# Mutating an antibody Fv against a DUF3768 protein

The surface this antibody covers on its target, a DUF3768 domain-containing protein from Sphingomonadales, spans strands, loops and short stretches of helix. It mixes aromatic and aliphatic side chains with acidic groups and exposed backbone.

Target sequence: MTAGTLSRSERIGRLNDRARQAMGLACVAVATEGFRGLPEADQSRVRELVETYDAFTPDNDPYGERDFGTIYRDEDGRWTTSYPAQGKPTEKVFWKIDAYDRALQFGSEDPANPAVTRRVLTIMLASEY

Starting Fv: VH: QVQLQESGPGLVAPSQSLSITCTVSGFSLSVNAINWVRQPPGKGLEWLGMIWLLPARRYNSALKSRLSISKDNSKSQVFLKMNSLHTDDTARYYCARDNGKELDYWGQGTTVTVSS VL: DIVLTQSPASLSASVGETVTITCRASGNTEKYIAWYQQKQGKSPQLLVYYASYLADGVPSRFSGSGSGTQYSLKINSLQPDDFGSYYCQHHDSSAATFGGGTKLEIK

Predicted complex (target, then binder):
């Protein structure tokens, strides 16, 4: 498949991948008050998992835009992109990407066009979402 | 539990302004967008506008000269203001949470009647 | 701005029948179409998103389909609880637009 035949959702998904993988350089990165309340080591680990995130499925990413994901803390305090096999998560963090216009005054007129779009990646506690 | 509740004036005279408050709970306005939708009696849904988490806004182009949306994250409130009311602005006004794609939670709505 | 035209505007059907409601867009919406159900006196509820995905808790007798400018909502084995109004919606990051609605009445 060439770039000229990609669906709109796949074109947007590739731009979201770039934004996530180059957080702070290819997007505006925002952390909520709740996320900033976690220990700094936890914040750093979660940011790493966001940058390398690939746990997308049709169920959790039905549009195929790769603009939302969940990161779990297990009972041993380890962060993962998979729901813990044993026990329940002790914390859940969401990340999401939103497409704004370049001035951050309105939503983007075309999220598939980076010339008119500025992406914002937000990391938050699930309880804030 | 995710909840949204609209509170408005009920009855308003023509040419005056409408102010409606959407109070939310179970989620944060710092990470969720809110849309406003109205429905005249017996008619369909009409999108009015929205406010994003970084407060960017968008308005229905036909109404934007009369609309203003603002929010106060610390109070968990979003505000709709509409100026220069007409009788055909009579409607039930809803706020709804935007999950980034669609409107997944709606308030029960509040009816505003514009009449002299 | 995308304009959505729903048809029919209203219909009557009996319990157990299958009905189809259509939504035609003035331009290619690339499956960025959602469907909402509004029961009498209640708020709308999300039913279908991205043209064909069912929202949580929606029975499988509902199905959405379509691409480009033509979209449909199908209800198999109509139940008494299904009557009300149905709206299609196109959304993008800059605006949302609703169709005019379809009122479904049970005979």
């Amino acid at each position: 498949m060439t770039a000229g035949t990609l669906s709109r959702s796949e074109r947007i998904g590739r731009l979201n991948d770039r934004a996530r993988q180059a957080m702070g350089l290819a997007c505006v990165a925002v952390a909520t008050e709740g996320f900033r309340g976690l220990p700094e080591a936890d914040q750093s680990r979660v940011r790493e998992l966001v940058e390398t995130y690939d746990a997308f499925t049709p169920d959790n990413d039905p549009y195929g835009e790769r603009d939302f994901g969940t990161i779990y803390r297990d009972e041993d305090g380890r962060w993962t992109t998979s729901y813990p096999a044993q026990g329940k998560p002790t914390e859940k963090v969401f990340w999401k990407i939103d497409a704004y216009d370049r001035a951050l005054q309105f939503g983007s007129e075309d999220p598939a066009n980076p010339a008119v779009t500025r992406r914002v990646l937000t990391i938050m506690l699930a309880s804030e979402y | 539990q995710v909840q949204l509740q609209e509170s408005g004036p009920g009855l308003v005279a023509p040419s005056q302004s409408l102010s409606i408050t959407c109070t939310v709970s179970g989620f944060s306005l710092s990470v969720n967008a809110i849309n406003w939708v109205r429905q005249p009696p017996g008619k369909g849904l009409e999108w009015l506008g929205m406010i994003w988490l970084l407060p960017a806004r968008r308005y229905n182009s036909a109404l934007k000269s009369r609309l203003s949306i603002s929010k106060d994250n610390s109070k968990s409130q979003v505000f709709l203001k509409m100026n220069s009311l007409h009788t055909d602005d009579t409607a039930r006004y809803y706020c709804a949470r935007d999950n980034g794609k669609e409107l997944d939670y709606w308030g029960q709505g509040t009816t505003v009647t514009v009449s002299s | 701005d995308i304009v959505l035209t729903q048809s029919p505007a209203s219909l009557s059907a009996s319990v157990g029948e299958t009905v189809t409601i259509t939504c035609r867009a003035s331009g290619n919406t690339e499956k960025y179409i959602a469907w909402y159900q509004q029961k009498q006196g209640k708020s709308p509820q999300l039913l279908v998103y991205y043209a064909s995905y069912l929202a949580d808790g929606v029975p499988s007798r509902f199905s959405g389909s379509g691409s480009g400018t033509q979209y449909s909502l199908k209800i198999n084995s109509l139940q008494p609880d299904d009557f009300g109004s149905y709206y299609c919606q196109h959304h993008d990051s800059s605006a949302a637009t609703f169709g005019g609605g379809t009122k479904l009445e049970i005979k």

Numbering is sequential along each chain. Antibody residues are marked VH or VL, and unmarked residues belong to the target. All structures and binding effects here are computed, and only experiments could confirm them. The starting Fv is the first running best.

1. Would VH L54T with VL Y32F be expected to raise or lower binding? Lower it sharply, most likely. VH L54 lies against Y100 and V120, while VL Y32 touches R8, Y63 and E65 and hydrogen-bonds to E65. The mutant cannot be placed reliably. Threonine offers less nonpolar surface and phenylalanine lacks the hydroxyl, so either could be responsible.

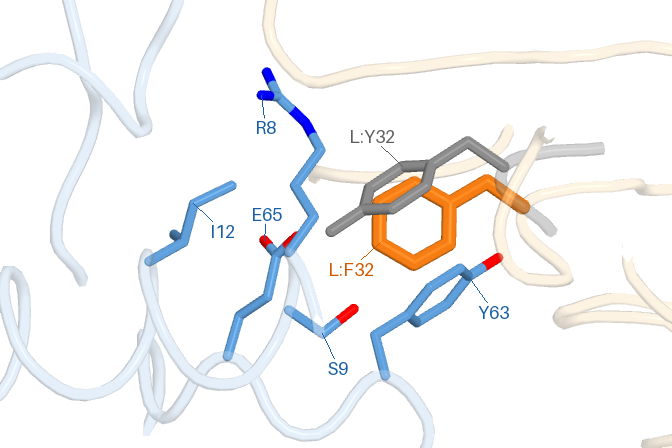
VL Y32F near R8, Y63 and E65, with the old side chain gray, the new one orange and target residues blue. Throughout, dashed lines are the polar contacts of just the one model drawn; the description keeps to bonds found in a majority of the models.

2. For VH A56W with VH K101W, in which direction does predicted binding move? Steeply downward. VH A56 sits against Y100, Q105 and F106, and VH K101 forms salt bridges with E65 and D67. No dependable complex emerges. Crowding at the first site and lost charge pairing at the second are both plausible causes.

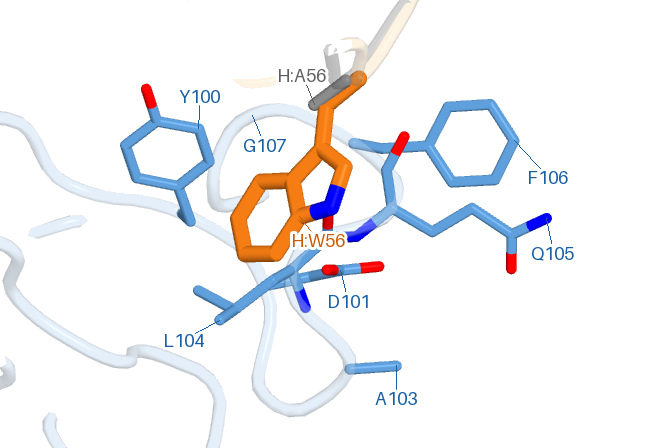
VH A56W overlaid on the earlier pose, near Y100, Q105 and F106.

3. Is the VL Y32W design predicted to be a stronger or weaker binder than the running best? Much weaker. Its binding position is uncertain, but the larger ring may fit poorly among R8, Y63 and E65, and it lacks the hydroxyl that tyrosine offers E65.

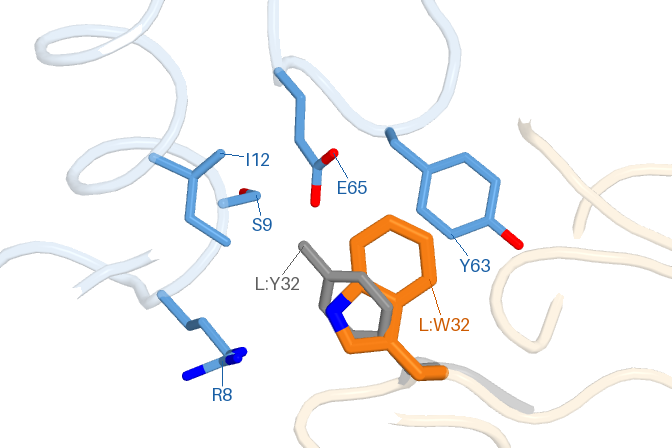
VL Y32W overlaid on the earlier pose, near R8, Y63 and E65.

4. With VL Y50E, would the antibody be expected to hold the target more firmly? No, far less firmly. VL Y50 hydrogen-bonds to S9 and rests on Y63. The mutant has no trustworthy pose, but glutamate probably sacrifices that aromatic packing while bringing negative charge toward an acidic loop.

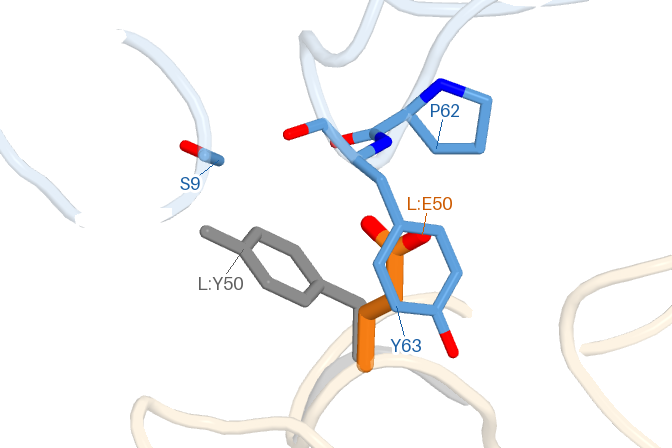
VL Y50E overlaid on the earlier pose, near S9, P62 and Y63.

5. True or false: VH W52I changes predicted binding very little. False; it deteriorates greatly. VH W52 lies against Y100 and G107, and a branched aliphatic side chain may be a poor substitute for a flat ring there. The mutant's own contacts cannot be assigned.

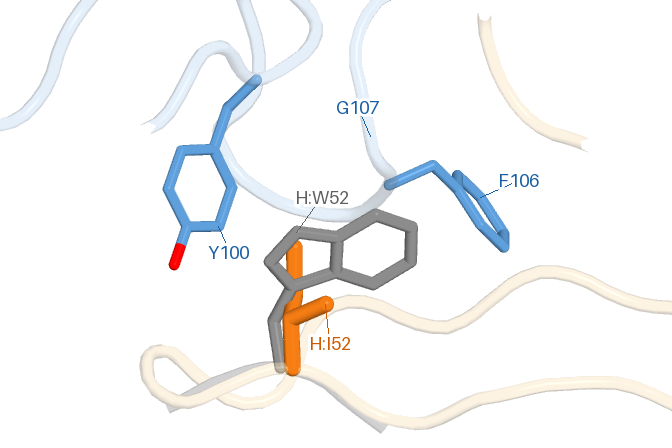
VH W52I near Y100, F106 and G107.

6. Would VH L54N with VH R57Q be expected to raise or lower binding? Lower it considerably, with no clear binding position. VH R57 bonds to Q105 backbone to backbone, which glutamine could also do. Suspicion therefore falls on putting a polar residue at VH 54, against Y100 and V120, as in design 1, though neither design isolates that change.

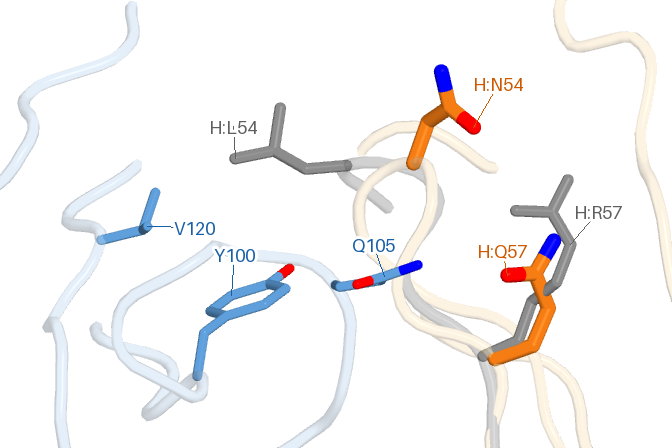
VH L54N and VH R57Q overlaid on the earlier pose, near Y100, Q105 and V120.

7. For VH G26L with VL H91E, which way does predicted binding move? Downward. VH G26 only grazes Y129, VL H91 has no lasting target contact, and neither replacement makes one. Nearby, VH S28 stops packing against E128. An altered loop shape is possible, but direct contacts do not explain the decline.

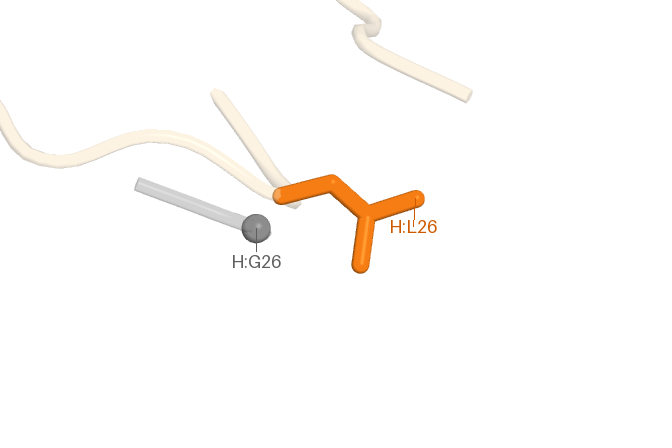
VH G26L, with no target residue close enough to show.

8. Is the design with VH V31R and VL Y32L modelled as stronger or weaker than the running best? Far weaker, and it cannot be positioned with confidence. VH V31 nestles against M124 and Y129, where a long, charged arginine may not fit. Leucine at VL 32 removes both the ring and the hydroxyl that meets E65. Either change could account for the drop.

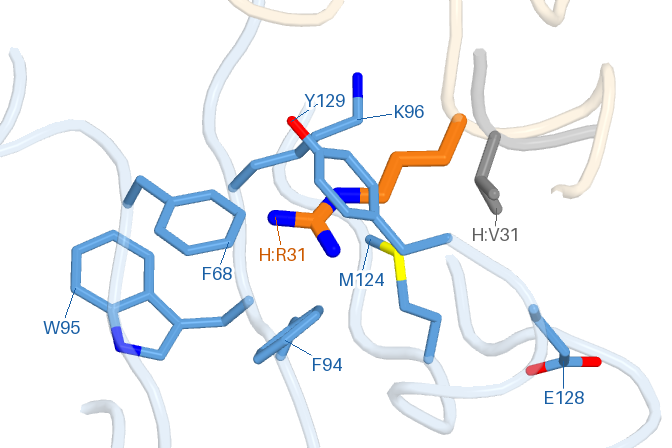
VH V31R overlaid on the earlier pose, near K96, M124 and Y129.

9. With VH R58E and VL Y53R, is a firmer hold predicted? Yes, and this design becomes the running best. VH E58 keeps the arginine's contacts, packing against F106 and hydrogen-bonding to the G107 backbone. VL R53 still touches P62 and adds a hydrogen bond to the P58 backbone, while VH E102 gains packing against Y63. Arginine's reach toward a backbone carbonyl may help, but the two mutations' effects cannot be separated.

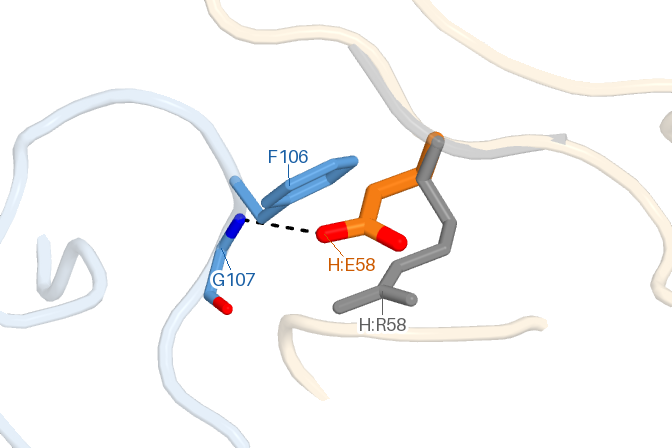
VH R58E beside F106 and G107.

10. True or false: adding VH W52F and VH R57V changes predicted binding very little. False; it improves, and both are carried forward. In the running best, VH W52 touches D98, A99, Y100 and G107; phenylalanine keeps only the last two. VH V57 preserves the backbone bond to Q105. Elsewhere, VH F27 meets Y129 and VL R53 gains a salt bridge with D59. Neither mutation can be credited alone, but comparison with design 5 suggests that VH 52 needs a ring more than it needs tryptophan's bulk.

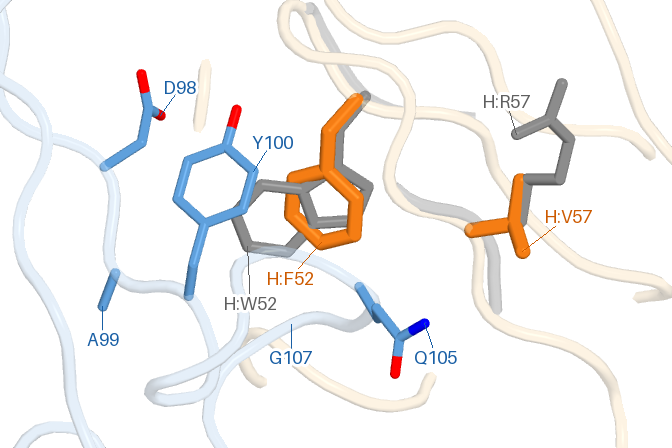
VH W52F and VH R57V near Y100, Q105 and G107.

11. Would VH P55G be expected to raise or lower binding? Lower it greatly, most likely. Neither residue touches the target consistently, so contacts offer no explanation. Rigid proline may hold CDR-H2 in a shape that presents VH L54 and VH A56, which flexible glycine would loosen.

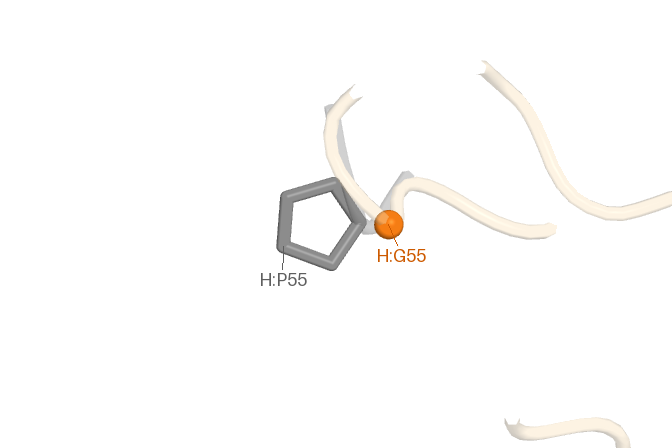
VH P55G, with no target residue near enough to draw.

12. For VH L53P, in which direction does predicted binding move? Upward, making this the running best. Leucine packs against K96, whereas proline only brushes K96, D98 and Y100, and VH E102 loses its packing against Y63. These contacts do not account for the gain; proline may instead stiffen CDR-H2 in a suitable shape.

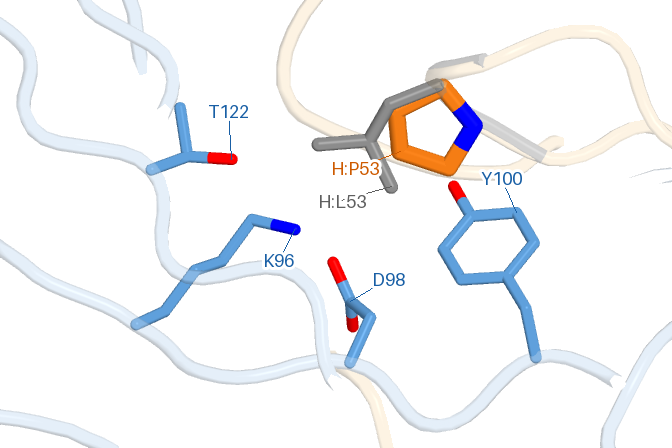
VH L53P near K96, D98 and Y100.

13. Is the design with VH V31T and VH G100H predicted to be stronger or weaker than the running best? Weaker. Threonine retains valine's packing against M124 and Y129 and its backbone bond to K96, and adds a hydrogen bond to the E128 backbone. Histidine bonds to E65 and D67, where glycine has no regular contact. However, VH F27 leaves Y129 and VH S28 loses its backbone bond to E128. Those losses, or the cost of stripping water from polar groups, may outweigh the new bonds.

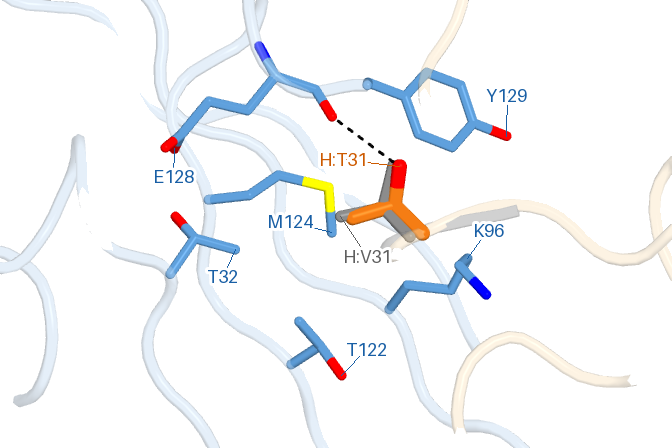
VH V31T near K96, M124, E128 and Y129.

14. With VH K101Y, would the modelled antibody hold on more firmly? No, much less firmly. Lysine lies against Y63 and pairs with both E65 and D67. The mutant yields no reliable complex, probably because a neutral ring cannot replace those salt bridges, a reading that also fits design 2.

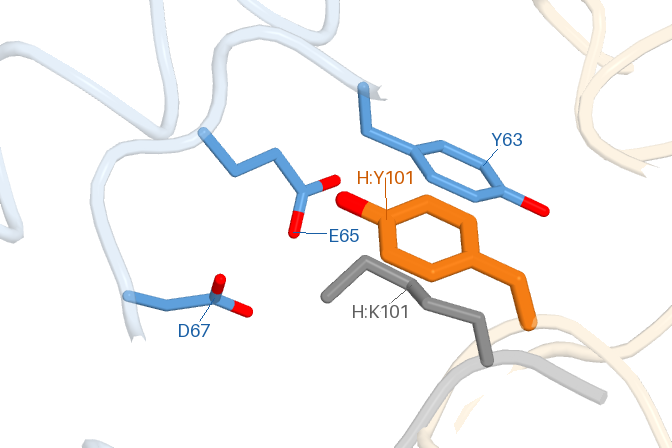
VH K101Y overlaid on the earlier pose, near Y63, E65 and D67.

15. True or false: VH V31T with VL D92Y changes predicted binding very little. False; it deteriorates. VL D92 makes no lasting contact, whereas tyrosine packs against R8 and bonds to it through its own backbone. VH V57 also gains contact with F106. Yet VH T31 again bonds to the E128 backbone, VH F27 again leaves Y129, and VH S28 loses both its bond and its packing with E128. The repetition suggests that threonine disturbs CDR-H1, although it is never tested alone.

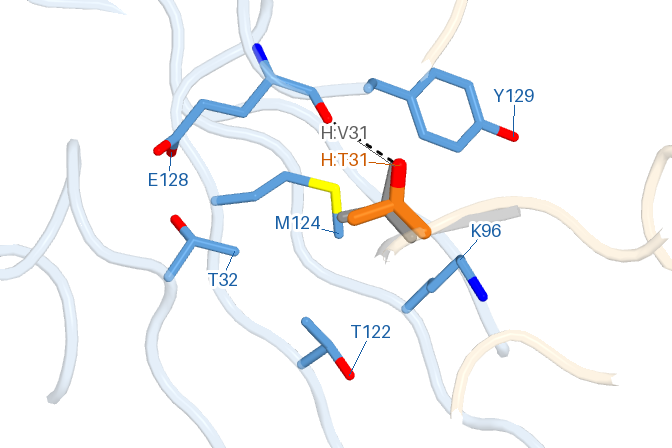
VH V31T among K96, M124, E128 and Y129.

Design 12 is the best overall, carrying VH W52F, VH L53P, VH R57V, VH R58E and VL Y53R. It is predicted to bind far better than the starting Fv, with a confidently modelled interface.

Final Fv: VH: QVQLQESGPGLVAPSQSLSITCTVSGFSLSVNAINWVRQPPGKGLEWLGMIFPLPAVEYNSALKSRLSISKDNSKSQVFLKMNSLHTDDTARYYCARDNGKELDYWGQGTTVTVSS VL: DIVLTQSPASLSASVGETVTITCRASGNTEKYIAWYQQKQGKSPQLLVYYASRLADGVPSRFSGSGSGTQYSLKINSLQPDDFGSYYCQHHDSSAATFGGGTKLEIK

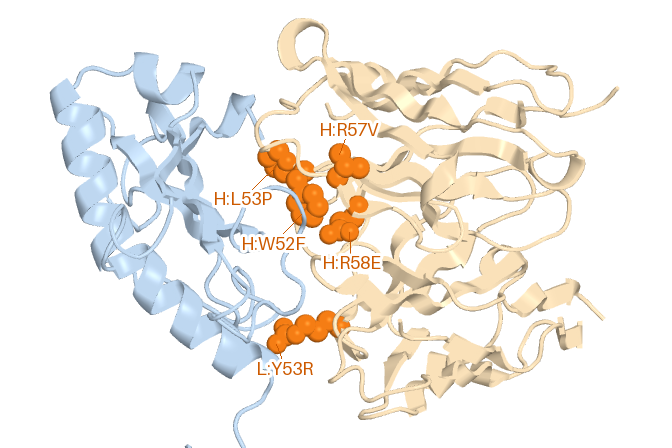
The final complex, with the target pale blue, the antibody pale orange and side chains that differ from the start as orange spheres.

Around Y63, E65 and D67, the predictions favor a positive lysine at VH 101 and tyrosines at VL 32 and VL 50, which supply both packing and hydrogen bonds. Around Y100, they favor an aromatic ring at VH 52 and prolines at VH 53 and VH 55, which probably shape the loop. Evidence from paired mutations also supports hydrophobic leucine at VH 54, small alanine at VH 56, valine at VH 31 against M124 and Y129, and arginine at VL 53 near P62 alongside glutamate at VH 58.

The predictions argue against removing the VH 101 charge, replacing those two tyrosines, loosening CDR-H2, or putting polar or bulky groups into the small hydrophobic contacts. They also caution against gaining hydrogen bonds at the expense of existing contacts with E128 and Y129.